# Fitting a minibinder to the helices of FliJ

A phenylalanine sits at the heart of this site on the bacterial flagellar protein FliJ, on a helical surface that mixes hydrophobic side chains with lysines and arginines. Facing it is a 79-residue minibinder.

The target sequence is: MIYKFPFEAVLRHRKFLEESLQRELGDMKRALLDKRKKLQSLKKAGESFSEVLRKKIEGKSIKGSEVQLYTRFIERLSRQMDLEKKSISALVNDVEEKRQELKAAMKDRKVIEKLKEKGLESFRLNIMKKEQIFLNEMAAVRFDGNENMK

The starting binder is: MSPEEKAKIAEDKFKEAMVRLAEHRVEWSEKIGPDNPEAQERLEDVVFDAAVHLADKMIALDLTDDDLEDALAALDEVD

Here is the predicted structure of the unmutated complex.
């Protein structure tokens, strides 16, 4: 006999939801990693361009018009860094929210799985009881037959 | 070669590349002149993308002389 769990469709739906949230969270974490790499690259480019400007000013090898080109470019990098920082902050919050959704889905799935475990154990115990009753009946029939032989 | 030695080499290449990129940018901005704002904007976009790309390569410890030459060639194609 095979145990048929009454809430199998519910369990399947809860597993599907959990798996969907895991995939979404994974995608968001990869996106977050990409944004952090972009921010690091912007920082390195900005630091390097600023160092080039500083050395040219100290060496007095730069025109005023060149200084303005450098400063405008450095300002653009700074604005892009600020935008990326805001995007990272927003995505970090989204990742945490998704993480909490996944945690809740895991708890919901585990509740149903425990119900299935308990139902399966009850089913197995019932099968063992039926087998013991059958074996006791077979022993009683054999005992009765022996008594009739005398 | 240790990871620290690889990082140092990549960083040194990056600093040299950024000097070259910055100098090329000034040269091209002067060639284009102030009367062509669309070309000036295209130049700034190309330089920005090149600077970020070279930084990506440096962080990944993957920056080569070919990467710099490709970046400089991209500036040459703005106009």
């Amino acid at each position: 006999m095979i145990y048929k769990f009454p809430f199998e469709a519910v369990l399947r739906h809860r597993k599907f939801l959990e798996e969907s949230l895991q995939r979404e969270l994974g995608d968001m974490k990869r996106a977050l990693l990409d944004k952090r790499k972009k921010l690091q690259s912007l920082k390195k480019a900005g630091e390097s361009f600023s160092e080039v400007l500083r050395k040219k000013i100290e060496g007095k090898s730069i025109k005023g018009s060149e200084v303005q080109l450098y400063t405008r470019f450095i300002e653009r990098l700074s604005r892009q860094m600020d935008l990326e920082k805001k995007s990272i902050s927003a995505l970090v919050n989204d990742v945490e929210e998704k993480r909490q959704e996944l945690k809740a889905a895991m708890k919901d799935r585990k509740v149903i799985e425990k119900l299935k475990e308990k139902g399966l154990e009850s089913f197995r115990l019932n099968i063992m009881k039926k087998e013991q009753i059958f074996l006791n009946e077979m022993a009683a029939v054999r005992f009765d037959g022996n008594e009739n032989m005398k | 070669m240790s990871p620290e030695e690889k990082a140092k080499i990549a960083e040194d290449k990056f600093k040299e590349a950024m000097v070259r990129l910055a100098e090329h940018r000034v040269e091209w901005s002067e060639k284009i002149g102030p009367d062509n704002p669309e070309a000036q904007e295209r130049l700034e976009d190309v330089v920005f993308d090149a600077a970020v790309h070279l930084a990506d390569k440096m962080i990944a410890l993957d920056l080569t002389d070919d990467d710099l030459e490709d970046a400089l060639a991209a500036l040459d194609e703005v106009d």

That phenylalanine is the target's F73, and at the outset the binder's R25, V47, F48 and A51 all lean on it. Each step makes one change to the binder and compares it with the best design so far. All structures and binding effects here are computed, and none has been tested by experiment.

## 1. F14M

If we introduce F14M, does predicted binding go down? Yes, it drops. In the binder's first helix, F14 rests against the target's K44 and S48, whereas methionine only grazes A45 and S48. The binder's R25 also loses contact with the target's F73. A broad ring probably covers this patch better than a flexible chain.

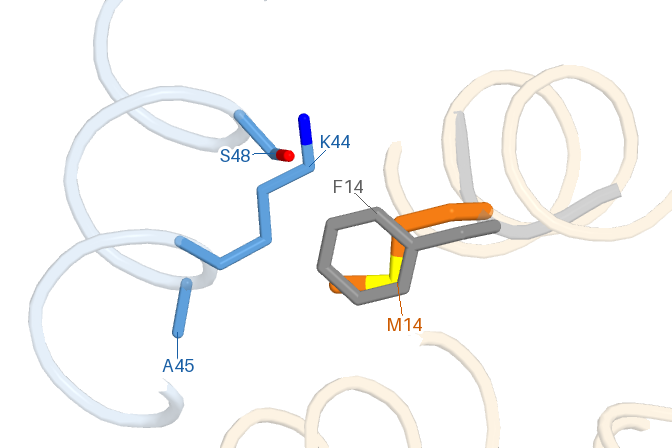
F14M beside the target's K44, A45 and S48, with the old side chain gray, the new one orange and target residues blue. Each close-up shows one of several predicted models, with close polar atoms joined by dashes; the description keeps to bonds found in a majority of the models.

## 2. E23Q

Would E23Q disrupt binding to the target? Yes, the model predicts so. E23, in the first helix, forms a salt bridge with the target's K56. Glutamine is similar in shape but uncharged and only brushes K56 and Y70, so the lost charge pairing is the likely cost.

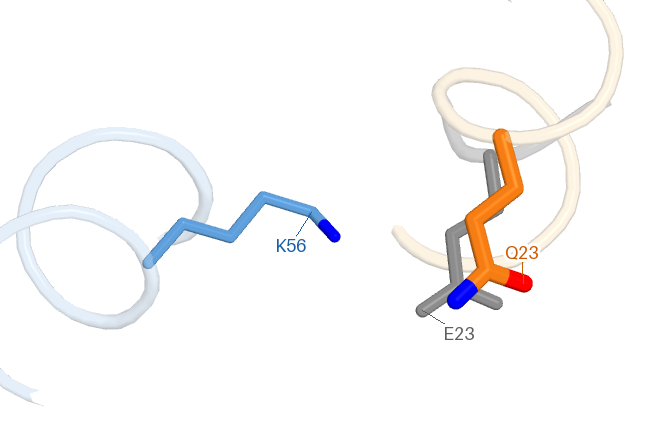
E23Q with the target's K56.

## 3. I59M

Is I59M an improvement or a regression in predicted binding? A regression. At this second-helix position, both isoleucine and methionine lie against the target's Q40 and S41, so the contacts do not explain the difference.

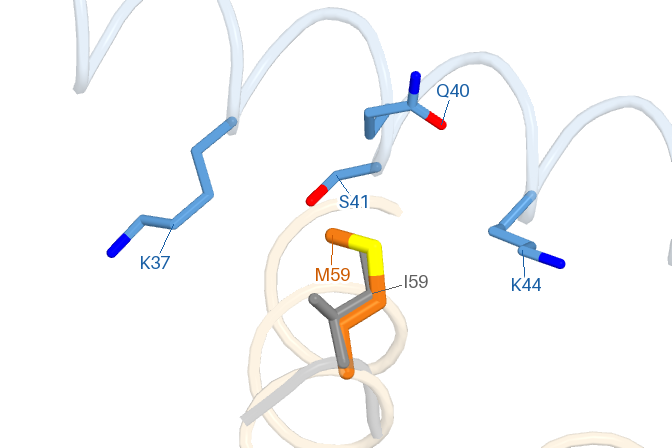
I59M with the target's K37, Q40, S41 and K44.

## 4. V52N

Is the expected effect of V52N on affinity enhancing, neutral or detrimental? Strongly detrimental. V52, in the second helix, makes only light contact with the target's S41 and L42, yet with asparagine the model finds no reliable binding arrangement. A polar amide may be poorly suited to the space beside that leucine.

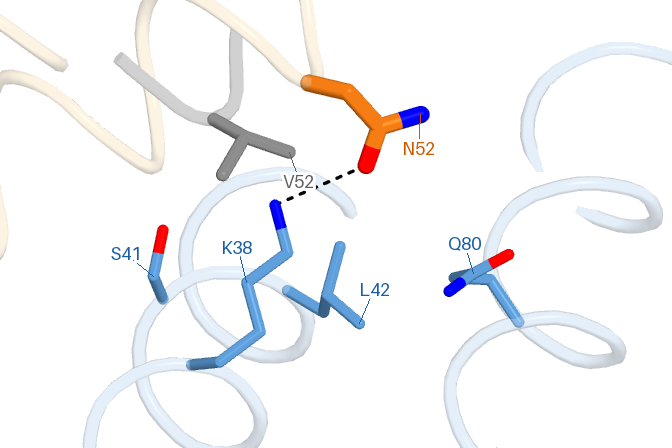
V52N with the target's K38, S41, L42 and Q80.

## 5. E44A

Would you keep E44A or drop it? Drop it; predicted binding suffers. E44, in the second helix, brushes the target's F73 and R76, and alanine retains just a faint contact with R76. The binder's R25 also loses its hydrogen bond to the backbone of the target's L69. A negative charge near R76 may help even without close contact.

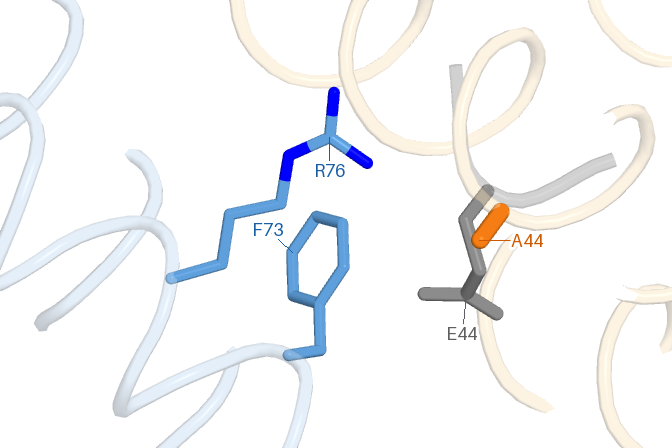
E44A with the target's F73 and R76.

## 6. D45S

With D45S next door, does predicted binding go down? No, it holds about steady, so the best design so far stays. Serine replaces aspartate's salt bridge to the target's R76 with a hydrogen bond. Meanwhile the binder's E41 picks up a salt bridge to R76, which may compensate.

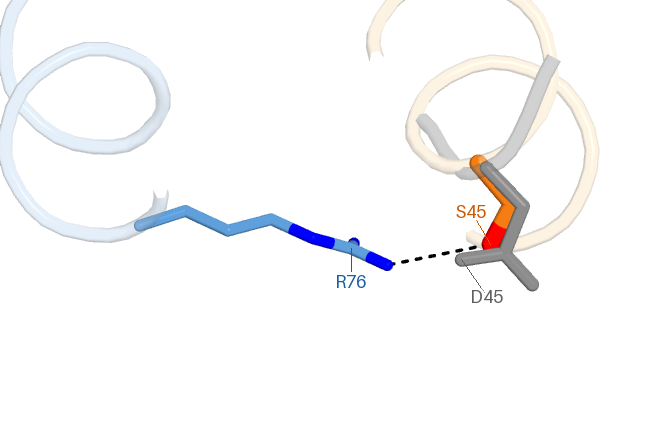
D45S with the target's R76.

## 7. D45T

Would D45T disrupt binding? Yes, severely, according to the prediction. The design with aspartate bridges to the target's R76, but the threonine variant cannot be placed with confidence. Since serine is tolerated, lost charge alone seems an unlikely cause. Threonine's extra methyl group is the better suspect.

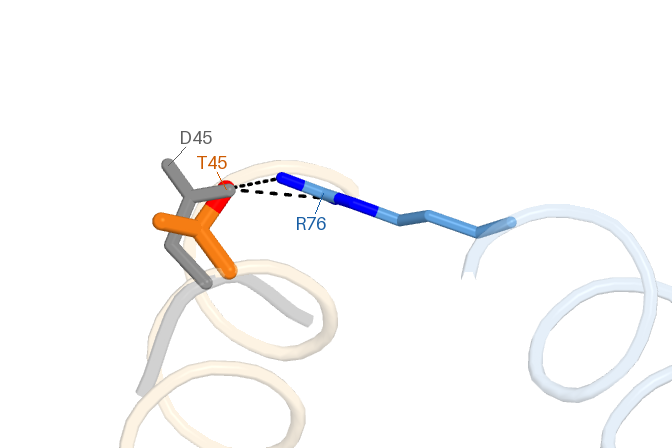
D45T with the target's R76.

## 8. D45V

Does D45V come out as an improvement or a regression? A large predicted regression, again with no trustworthy model of the complex. Valine can neither pair with the charge of the target's R76 nor hydrogen-bond to it through its side chain. Like threonine, it branches at the first side-chain carbon, which may crowd this spot or strain the helix.

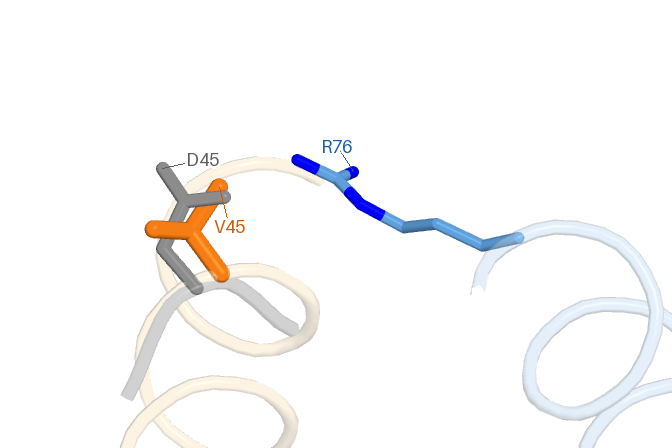
D45V with the target's R76.

## 9. D56S

How would you class the modelled effect of D56S: enhancing, neutral or detrimental? Enhancing, and the change is carried forward. D56, in the second helix, only skims the target's K37 and S41. With serine, a hydrogen bond involving the backbone forms between this position and S41. The smaller residue perhaps lets the helices settle closer.

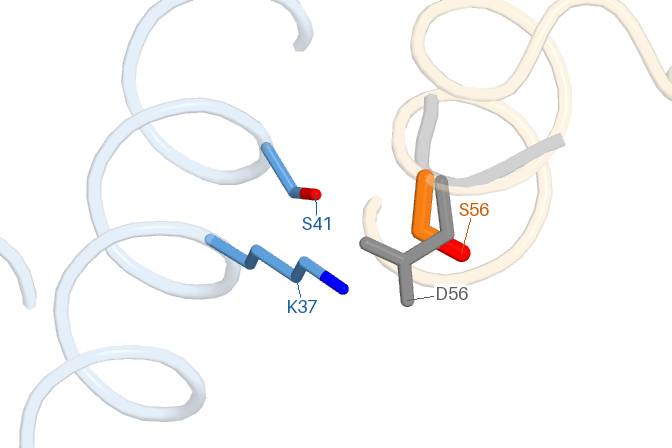
D56S with the target's K37 and S41.

## 10. A51V

Should A51V be kept or dropped? Dropped; binding is predicted to weaken. A51, in the second helix, rests on the target's F73. Valine touches both F49 and F73, and the binder's F14 gains contact with the target's A45. The added contacts do not account for the loss, though a branched side chain may fit awkwardly between the rings.

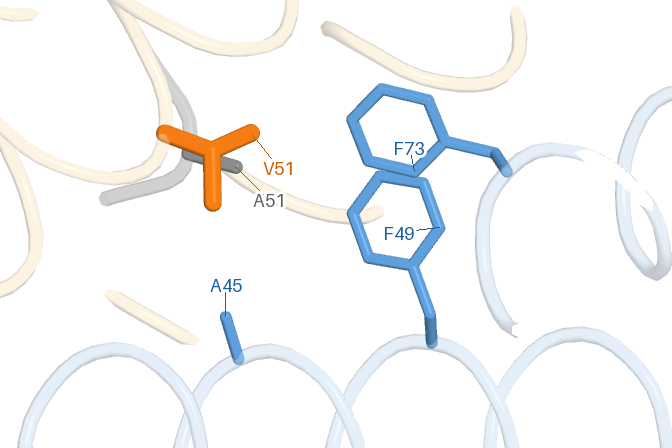
A51V with the target's A45, F49 and F73.

## 11. A22G

If we make A22G, does predicted binding go down? No, it goes up, and G22 joins S56 in the best design so far. A22, in the first helix, presses against the target's F49 and Y70. Glycine hardly reaches either, but the binder's L21 now settles against F49. Although glycine usually destabilizes helices, removing the methyl group may allow a better fit here.

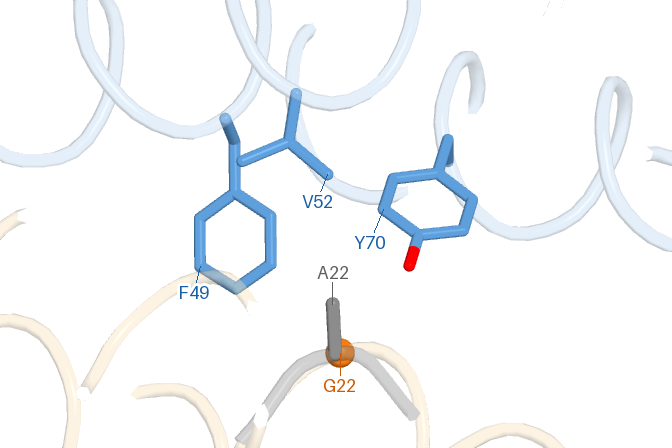
A22G with the target's F49, V52 and Y70.

## 12. L21F

Would L21F disrupt binding to the target? Yes, a large loss is predicted. Leucine sits snugly against the target's F49, while phenylalanine only grazes it. The binder's F14 gains contact with the target's A45, but its A51 comes away from F73. The larger ring seems to shift the interface rather than fill it.

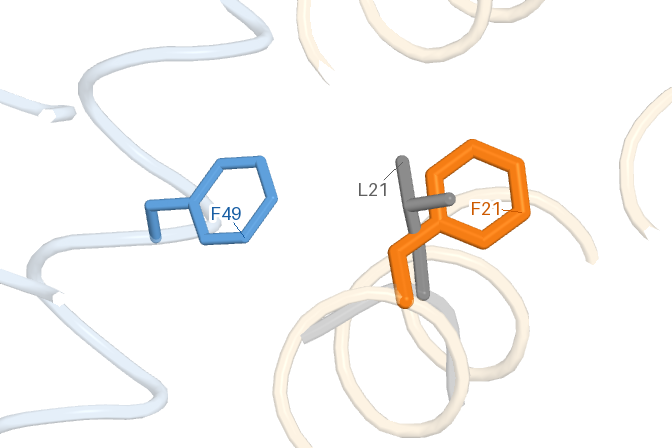
L21F with the target's F49.

## 13. K15A

For binding, is K15A an improvement or a regression? A steep regression in the model, which no longer places the binder with confidence. K15, in the first helix, has only a glancing contact with the target's S48, too little to explain such a result.

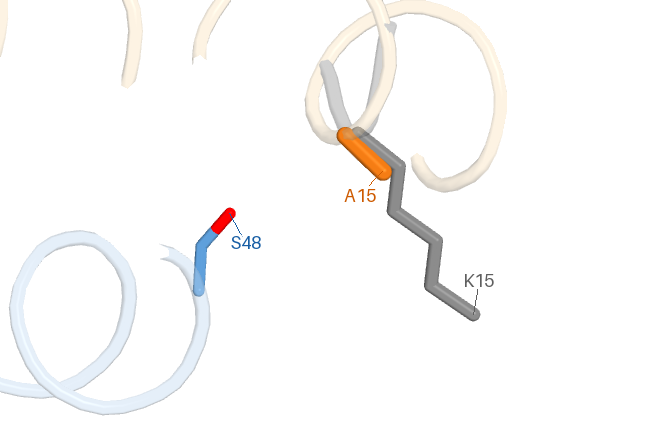
K15A, laid onto the earlier design's pose, with the target's S48.

## 14. E30R

Is E30R expected to be enhancing, neutral or detrimental for affinity? Roughly neutral, so E30 stays. This first-helix glutamate forms a salt bridge with the target's loop residue K63 but lies near the like-charged E66. Arginine bridges to E66 instead, apparently an even trade.

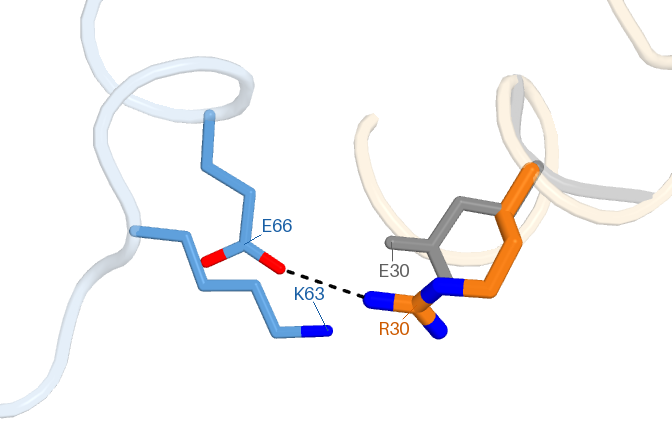
E30R with the target's K63 and E66.

## 15. R25L

Would you keep R25L or drop it? Predicted binding is about the same either way, and the change is not adopted. R25, in the first helix, lies against the target's L69 and F73 and hydrogen-bonds to the L69 backbone. Leucine keeps only the side-chain contact with L69. In possible compensation, the target's Y70 gains a hydrogen bond to the binder's G22 backbone and contact with its V26.

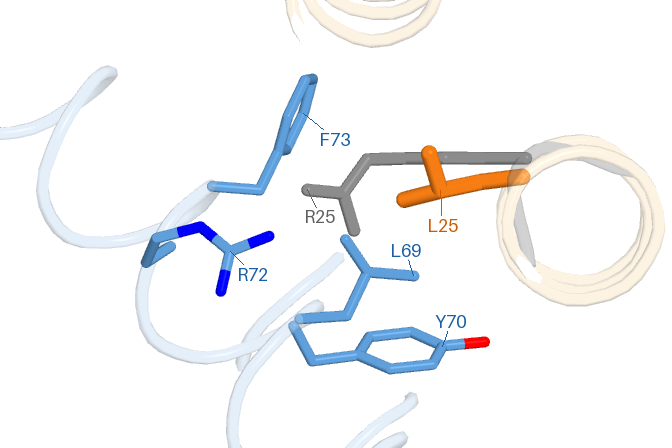
R25L with the target's L69, Y70, R72 and F73.

## 16. R25F

If we introduce R25F, does predicted binding go down? No, it rises, and F25 enters the best design so far. Phenylalanine gives up arginine's hydrogen bond but touches both L69 and F73 on the target. The binder's V26 gains contact with the target's L69 and Y70, and its S29 with L69.

The improvement comes despite losing the salt bridge from the binder's E23 to K56 and the contact from its A51 to F73. The ring probably suits this hydrophobic patch better than arginine does, while reaching F73, which leucine misses.

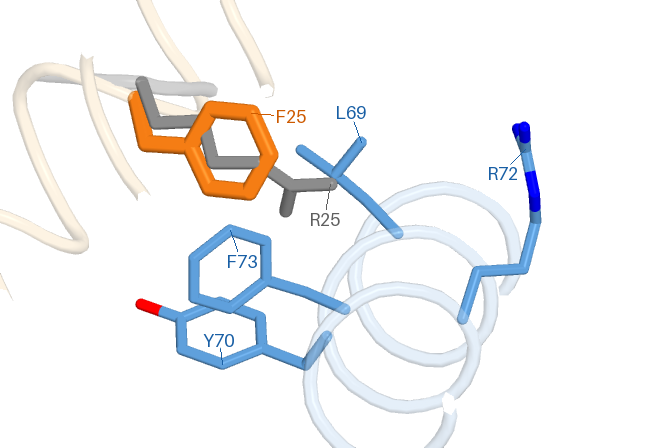
R25F with the target's L69, Y70, R72 and F73.

## 17. V26A

Would V26A disrupt binding? No, predicted binding looks largely undisturbed, and V26 is retained. Valine, in the first helix, touches the target's E66, L69 and Y70, while alanine reaches only E66. The binder's E30 is also no longer close to the like-charged E66, which may offset the lost packing.

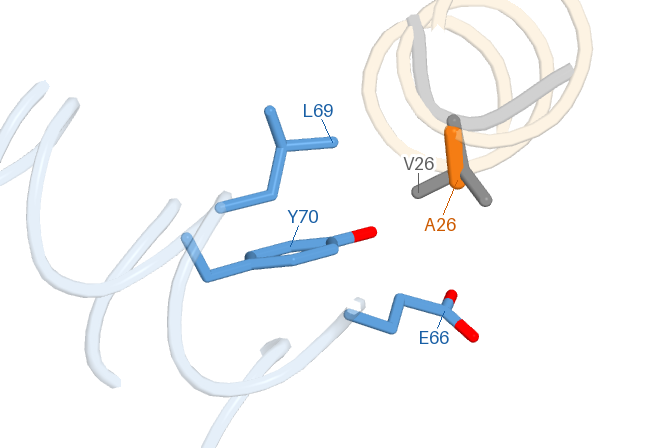
V26A with the target's E66, L69 and Y70.

## The resulting design

The best design overall carries A22G+R25F+D56S. It is predicted to bind far better than the start, with a confidently modelled interface.

Its sequence is: MSPEEKAKIAEDKFKEAMVRLGEHFVEWSEKIGPDNPEAQERLEDVVFDAAVHLASKMIALDLTDDDLEDALAALDEVD

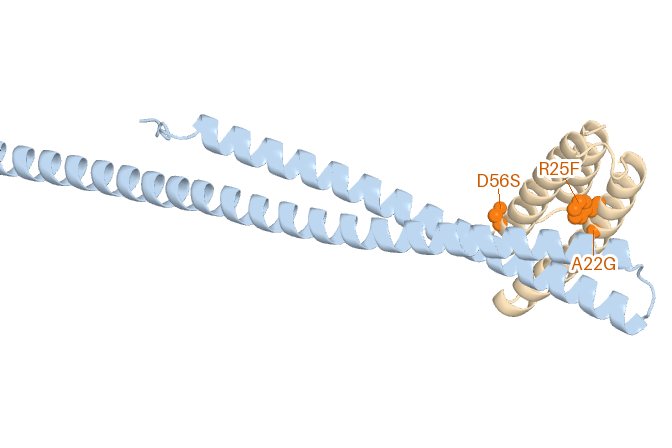
The final complex, with the target pale blue, the binder pale orange and side chains that differ from the start as orange spheres.

## What this target wants

The predictions favor hydrophobic side chains of the right size over the target's F49, L69 and F73. On the binder, F25 covers L69 and F73, while L21 and M18 meet F49. V47 adds to the contact with F73, and F48 spans the target's L42, F73, R76, L77 and Q80. Further along, the models prefer the binder's F14 and I59 to methionine, and V52 to asparagine beside the target's L42.

Small residues are favored at binder positions 22, 51 and 56: glycine, alanine and serine, respectively. Around the target's R72 and R76, the favored design keeps the acidic E44 and D45, though serine can stand in at 45. Binder position 30 accepts either charge, and 26 tolerates alanine.

The predictions argue against threonine or valine at binder position 45 and against extra bulk at 21 or 51. They also disfavor neutralizing E23, at least while it pairs with the target's K56. Finally, they caution against treating light contacts as dispensable, since replacing the binder's K15 or V52 brings a large predicted loss.